Biochemist: The target is a retrotransposon gag domain-containing protein from Cucujiformia.

Its sequence is: MEKLLVDLVQAIKSNKPTPDQVNLPVFHPKTDDAAKWLQQVETIKTEFQWSDVELLVRLGHFLVQGVRGWYDNWSPEVRDWNTFKREFADAFQPRRNLGRLLIEAANYDSCTCNTYNNYVHKKVALLRNLRVTWKENDLVELVVHGIKENYVKTRR

The starting minibinder is: SISFTKKNFSRKRLMRWLRKAGIPDEERISVVFIIKQIFKAKSEEERQALIEEVKRVIASHPRYPNPKVTVDGDNVTIELYPVPASQIN

A model of the two together, with the target as the first chain:
């Protein structure tokens, strides 16, 4: 309480814009990607050099309905931006559909790509989106085995 | 330079050689994959298109704007011709 109050007073004394003044993006839970929204807010936080307290005190204005309710009841052991990011993502991106992402990455082949280089870049991006740190040899193996020889010959 | 045939082709050896040359990992994987397709090519037209594609991938690295890729019978050779750092910019 006392530490948070001191931080709030110091934020008010600053002449930099507040989150309310810079029109932060509103998070729409049915249509928005939580990770992307967090990145957008973090970019703006860094640009205006907001402290964690300055941002978190005002963030509820950009959260709607059930997300706002979650935020109003959010009671972390440590109230900082990194903790908010982790717990917000856990709450509103629990179905990143790892199974769907795995199936998409595994089934992607070169049928829609006009060059093998474009195939490789897209395949690697899909594999890295699984948040796995791939060993180099494993990544190469997954890319190489993701192409069906018959489709490659037909499409070239 | 590095050379290999279909029989002695090693993805690890090519990846390591490209890494020592400073080629980024996605481009290294592209080179390995395209070379495997060169060994599978059924026509000279397809082979030449693949040769040009692998050359473009390597040439995206500013140090190696003019790589050579040659196919002589069963043998594929990649030659890199680095430019001095002072000429990159």
């Amino acid at each position: 309480m006392e530490k948070l109050l001191v931080d709030l007073v110091q934020a008010i004394k600053s002449n930099k814009p507040t989150p309310d003044q810079v029109n932060l993006p509103v998070f729409h839970p049915k249509t928005d990607d939580a990770a992307k929204w967090l990145q957008q807010v973090e970019t703006i936080k860094t640009e205006f050099q907001w402290s964690d307290v300055e941002l978190l005190v005002r963030l509820g204005h950009f959260l709607v309905q059930g997300v706002r309710g979650w935020y109003d009841n959010w009671s972390p052991e440590v109230r900082d931006w990194n903790t908010f990011k982790r717990e917000f993502a856990d709450a509103f991106q629990p179905r990143r559909n790892l199974g769907r992402l795995l199936i998409e990455a595994a089934n992607y082949d070169s049928c829609t790509c006009n060059t093998y280089n474009n195939y490789v870049h897209k395949k690697v991006a899909l594999l890295r989106n699984l948040r796995v740190t791939w060993k180099e040899n494993d990544l190469v193996e997954l890319v190489v085995h993701g192409i069906k020889e018959n489709y490659v010959k037909t499409r070239r | 330079s590095i050379s290999f045939t279909k029989k002695n082709f090693s993805r690890k050896r090519l990846m390591r050689w490209l890494r020592k040359a400073g080629i980024p990992d996605e481009e290294r994987i592209s080179v390995v994959f395209i070379i495997k397709q060169i060994f599978k090519a059924k026509s000279e037209e397809e082979r030449q298109a693949l040769i040009e594609e692998v050359k473009r991938v390597i040439a995206s690295h500013p140090r190696y704007p003019n790589p050579k890729v040659t196919v002589d019978g069963d043998n594929v050779t990649i030659e890199l011709y680095p430019v001095p750092a002072s000429q990159i910019n």

Structural biologist: All structures and binding changes here are computed predictions, not measurements.

Biochemist: Does F33W strengthen the binder's hold on the target?

Structural biologist: No, predicted binding gets weaker. F33, on the binder's second helix, sits against target Y116, Y119, V120, V144 and I147. The mutant has no reliable pose, but tryptophan may be too bulky for this hydrophobic patch. The starting design remains the incumbent.

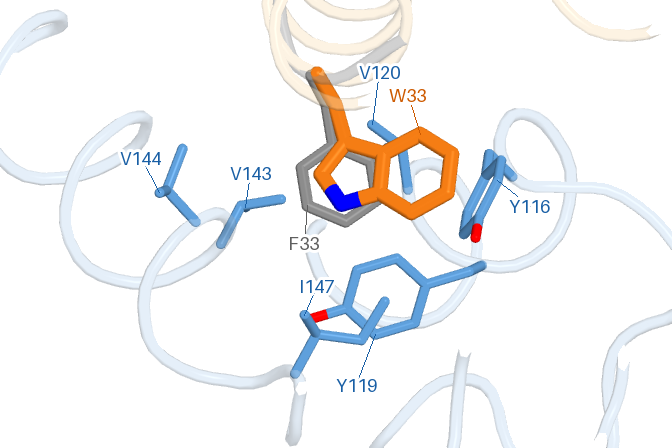
F33W is overlaid on the earlier pose near target Y116, V120 and I147, with the old side chain gray, the new one orange and target residues blue. Throughout, dashed lines are the polar contacts of just the one model drawn; some don't hold up in repeat predictions, and the text doesn't count them.

Biochemist: If the binder carried R11Y+R19A+S30E+L50F, would binding get stronger?

Structural biologist: No, it is expected to weaken. Binder R11 and R19 form salt bridges with target E141 and E136, S30 hydrogen-bonds to target N117, and L50 meets target Y116. Removing both positive charges could hurt, but the new contacts are uncertain and no substitution can be singled out.

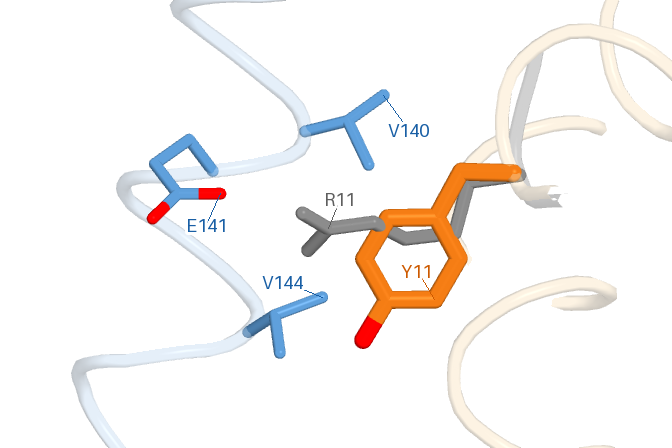
R11Y is overlaid on the earlier pose beside target V140, E141 and V144.

Biochemist: Does the Q37F mutant bind less or more avidly than the incumbent?

Structural biologist: Less avidly, by prediction. Q37, on the binder's second helix, rests against target Y116. A ring beside a tyrosine sounds attractive, yet no convincing arrangement emerges. The slimmer, polar glutamine may simply fit better.

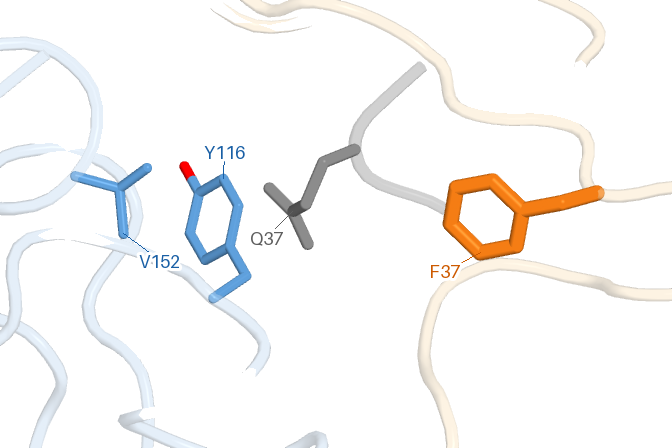
Q37F is overlaid on the earlier pose near target Y116 and V152.

Biochemist: Is binding increased, decreased or unchanged with S30N?

Structural biologist: Decreased, in the model. S30, on the binder's second helix, hydrogen-bonds to target N117 and nestles against it and V120. Asparagine is also polar but needs more room, which may be the trouble. Its own placement is unresolved.

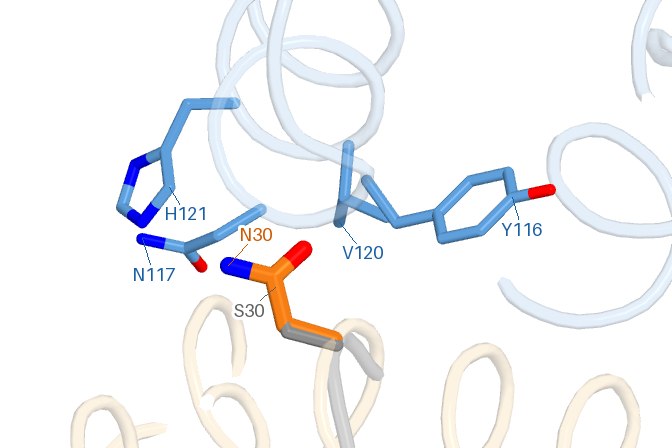
S30N is superimposed on the earlier pose beside target N117 and V120.

Biochemist: Does D25L strengthen binding?

Structural biologist: No, computed binding gets weaker. D25, on the binder's second helix, forms a salt bridge with target R128. The mutant cannot be placed with confidence, but leucine has no charge to offer that arginine, which plausibly explains the loss.

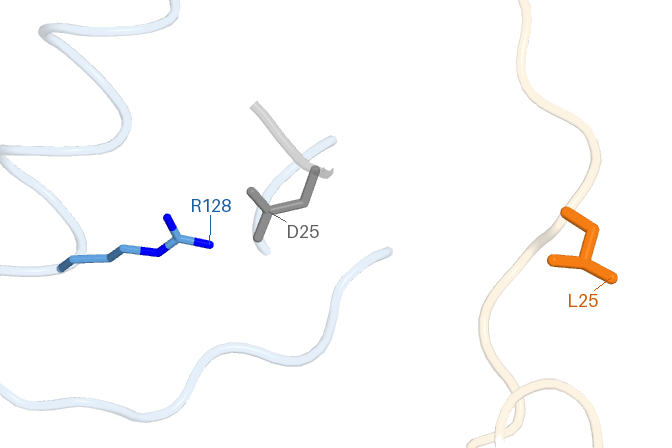
D25L is overlaid on the earlier pose beside target R128.

Biochemist: Would the binder hold more strongly with S30W+K40Y?

Structural biologist: No, it is predicted to weaken instead. A large ring replaces the small serine beside target N117, and binder K40 loses the charge that pairs with target E149. Either could be costly, and there is no dependable structure to consult.

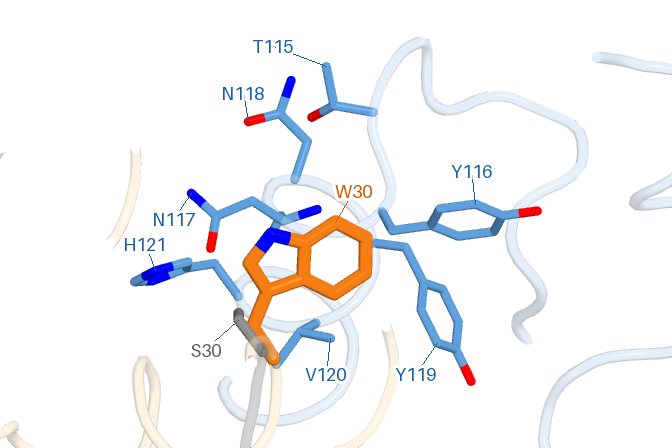
S30W is laid onto the earlier pose near target Y116, N117, V120 and H121.

Biochemist: Does D25R+I29V+I34L+E53Q bind less or more avidly?

Structural biologist: Less avidly, as modelled, with no settled pose. Binder D25 pairs with target R128, so arginine there may be repelled. Valine shortens binder I29, which lies against target V120, L139, V140 and V143. Binder I34 only grazes target Y116, while E53 hydrogen-bonds to the target backbone at Y116 and N117. Their effects cannot be separated.

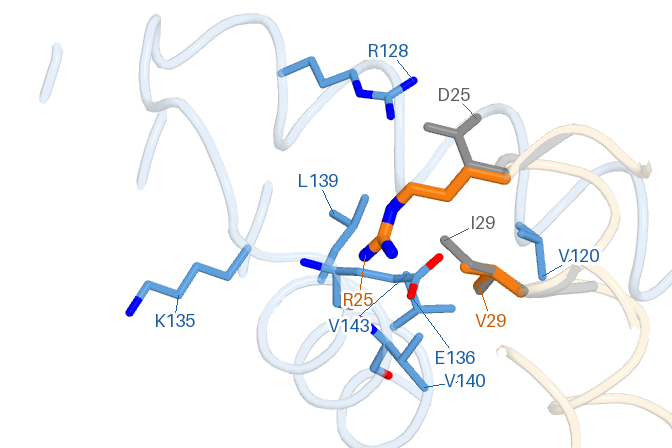
I29V and D25R are overlaid on the earlier pose near target V120, R128, L139 and V140.

Biochemist: How would you classify the effect of R11G+E26R+A49L+E53D?

Structural biologist: Predicted binding is decreased. The new geometry is unclear, but the substitutions remove the charge facing target E141, reverse one facing target R128, and shorten the side chain reaching the target backbone. Any of these might hurt. Binder A49 has no consistent contact to lose.

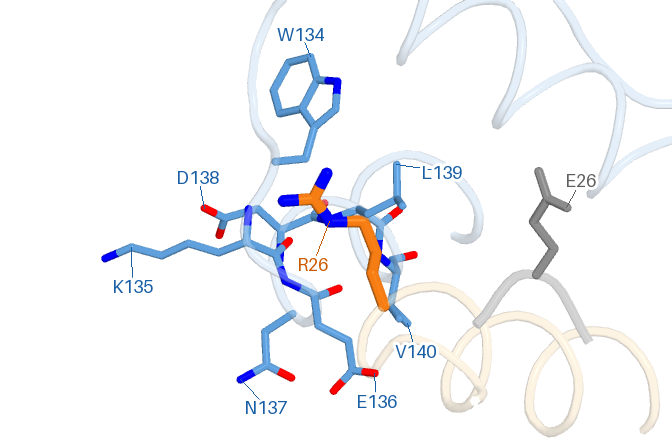
E26R is overlaid on the earlier pose, with target W134 through V140 drawn.

Biochemist: Does F33P strengthen binding?

Structural biologist: Yes, predicted binding is far stronger, and this mutant becomes the incumbent. Proline keeps only target I147 from the phenylalanine's partners, while binder V32 gains contact with target V140. That is surprising, since proline usually disrupts helices. Shedding the ring may let the helix settle better, though the contacts alone don't explain so large a gain.

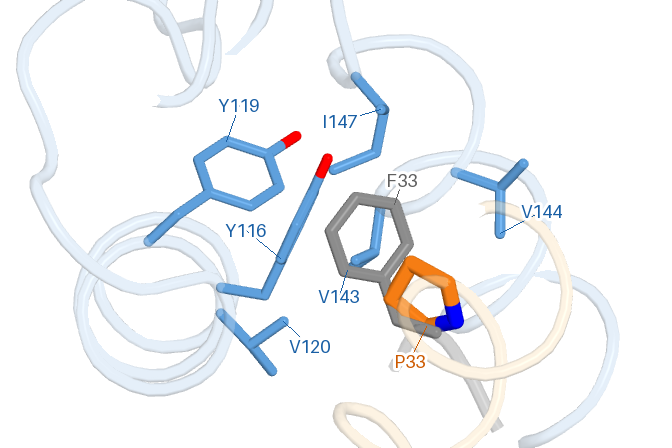
F33P is shown with target Y116, V120, V144 and I147.

Biochemist: If that incumbent carried K36R+E46R+A49R+Y81I, would binding get stronger?

Structural biologist: Yes, it is expected to, and all these substitutions carry forward. Binder R36 leans on target V144 as the lysine does. On the binder's third helix, R46 now brushes target Y116 and V152, and R49 brushes V152. Binder loop position 81 makes no lasting contact either way. Such faint changes leave the cause open.

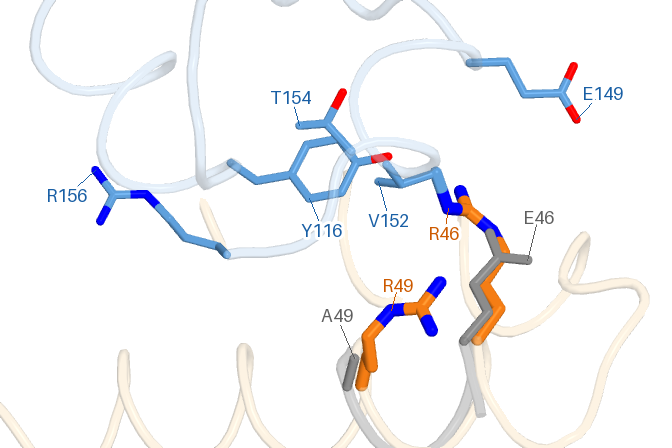
E46R and A49R are shown near target Y116, E149 and V152.

Biochemist: Does P33V+R46E bind less or more avidly than the new incumbent?

Structural biologist: More avidly, by prediction, so it takes over. Binder V33 reaches target Y116 and V120 as well as I147, while position 46 reverts to glutamate and leaves the interface. Binder E26 gains a hydrogen bond to target H121, although binder E27, V32 and I34 lose contact with target N117, V140 and Y116, respectively. Valine may cover the patch without an aromatic ring's crowding, but R46E could also contribute.

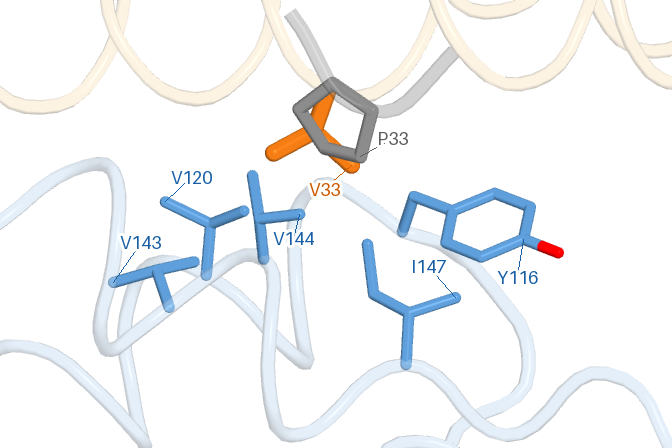
P33V is shown against target Y116, V120 and I147.

Biochemist: On this background, is binding increased, decreased or unchanged with S30N?

Structural biologist: Greatly decreased, in the model, so serine stays. Asparagine keeps the hydrogen bond to target N117 and adds contact with V120. Binder I34 regains target Y116, but binder V57 loses target N117. The larger residue may disturb the fit of neighbouring helices, though these modest changes hardly explain the size of the drop.

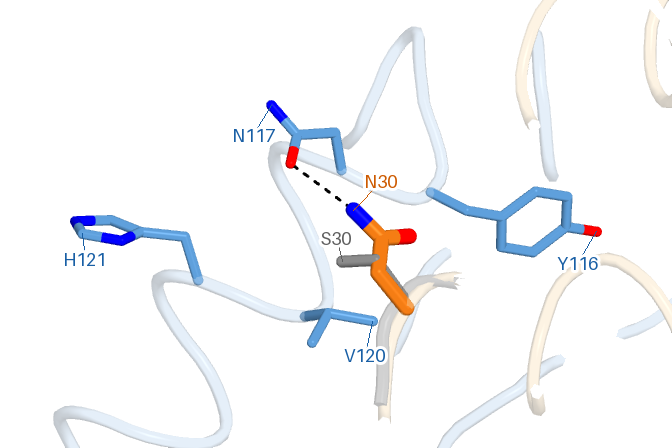
S30N is shown beside target Y116, N117, V120 and H121.

Biochemist: Does E26D+I29Y+S30F+K40Y strengthen binding?

Structural biologist: No, computed binding gets far weaker, with no trustworthy pose. Aspartate may fall short of target H121 and R128, rings at binder positions 29 and 30 may crowd the surface around target V120 and N117, and tyrosine cannot replace the salt bridge to target E149.

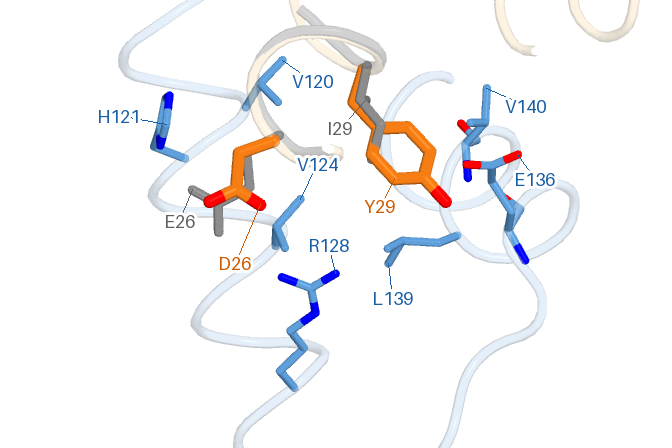
I29Y and E26D are overlaid on the earlier pose near target V120, H121, R128 and L139.

Biochemist: Would binding get stronger with D25L+H61D?

Structural biologist: No, it is predicted to weaken sharply. The salt bridge to target R128 disappears, D61 in a binder loop forms one with target K13, and the binder shifts. Binder R11 and K12 lose target V144 and N137, and binder E26 loses its hydrogen bond to target H121. The new charge pair apparently cannot compensate.

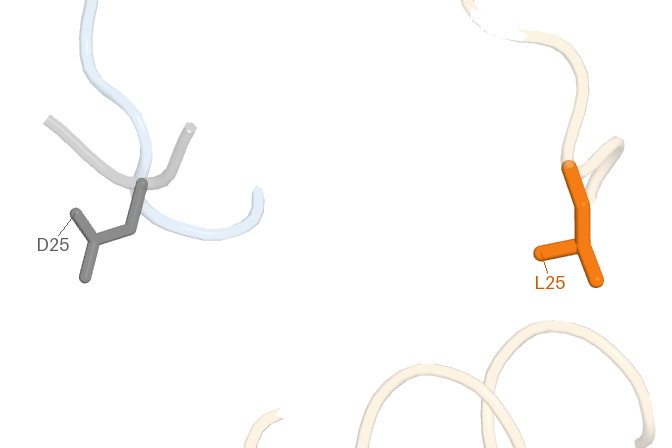
D25L is shown with the old binder laid onto the new pose and no target residue close enough to draw.

Biochemist: Does E26P+S30D bind less or more avidly than the incumbent?

Structural biologist: Far less avidly, as modelled. Proline removes the carboxylate that engages target H121 and R128, and aspartate puts a charge where serine meets target N117. With the mutant's position undetermined, both remain suspects.

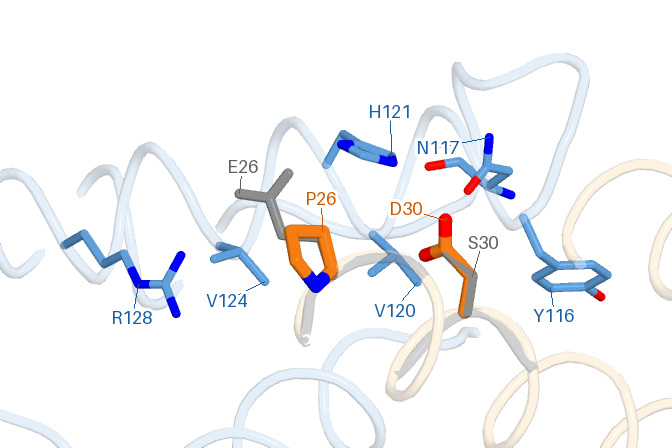
S30D and E26P are superimposed on the earlier pose near target N117, H121 and R128.

Biochemist: How would you classify N89Q?

Structural biologist: Predicted binding is essentially unchanged, and the incumbent stays. Neither amide makes steady contact with the target from this position at the binder's C-terminus.

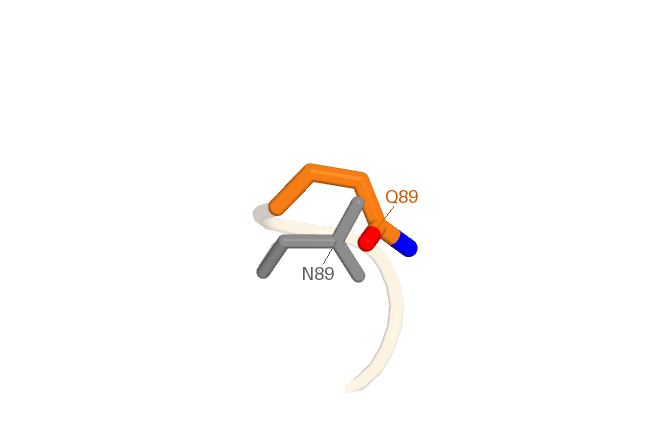
N89Q is shown with no target residue near enough to draw.

Biochemist: Does D25A+E53L strengthen binding?

Structural biologist: No, modelled binding gets much weaker. Alanine cannot pair with target R128, and leucine's side chain cannot hydrogen-bond to the target backbone at Y116 and N117. Losing those polar anchors is a likely cause, though no clear structure confirms it.

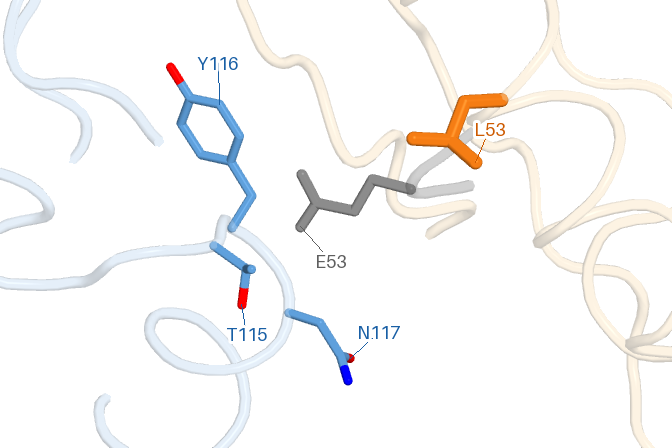
E53L is overlaid on the earlier pose beside target T115, Y116 and N117.

Biochemist: If the binder carried D25Y+V33W+R49D+E53S, would binding get stronger?

Structural biologist: No, it is expected to weaken greatly, and its placement is uncertain. The same acidic anchors go, and tryptophan again brings bulk to the patch around target V120. Binder R49 only skims target R155, so its charge reversal may matter less.

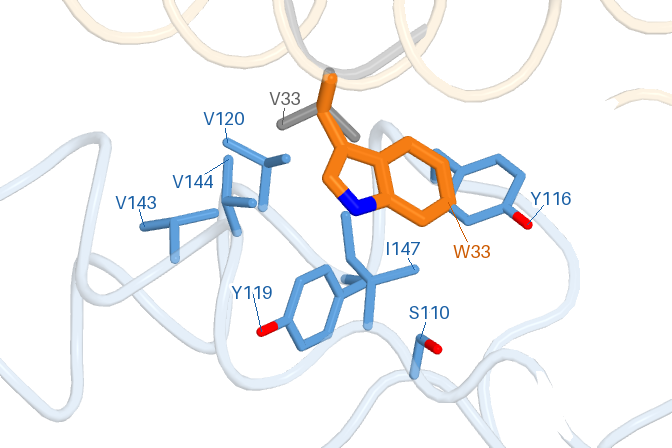
V33W is laid onto the earlier pose near target Y116, Y119, V120 and I147.

Biochemist: Which design is best overall?

Structural biologist: The incumbent, carrying F33V+K36R+A49R+Y81I, has a confidently modelled interface and is predicted to bind far better than the start.

Its sequence is: SISFTKKNFSRKRLMRWLRKAGIPDEERISVVVIIRQIFKAKSEEERQRLIEEVKRVIASHPRYPNPKVTVDGDNVTIELIPVPASQIN

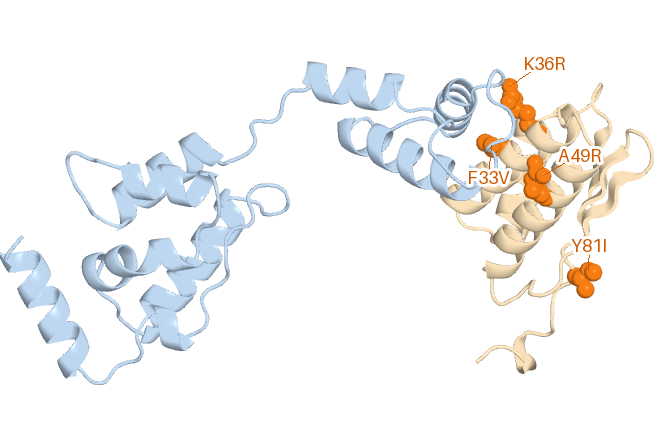
The whole complex shows the target in pale blue and the binder in pale orange, with the side chains of F33V+K36R+A49R+Y81I as orange spheres.

Biochemist: What does this target want from a binder?

Structural biologist: The predictions favor compact hydrophobic side chains along the binder's second helix: I29 against target V120, L139, V140 and V143, and V33 against target Y116, V120 and I147. Beside them, they prefer a small serine at binder position 30, hydrogen-bonded to target N117, and glutamine over phenylalanine at 37.

Around that core, they favor complementary charges. Binder D25 and E26 pair with target R128, binder R28 with target E136, and binder R36 and K40 with target E149. The third helix offers E53 to the target backbone, and the first lays M15 against target E136 and V140. Of these, only D25 is changed on its own, so the case for the others is less direct.

The predictions argue against aromatic bulk at binder positions 33 and 37, enlarging S30 even to asparagine, and removing the acids that face target R128 or the backbone at Y116 and N117.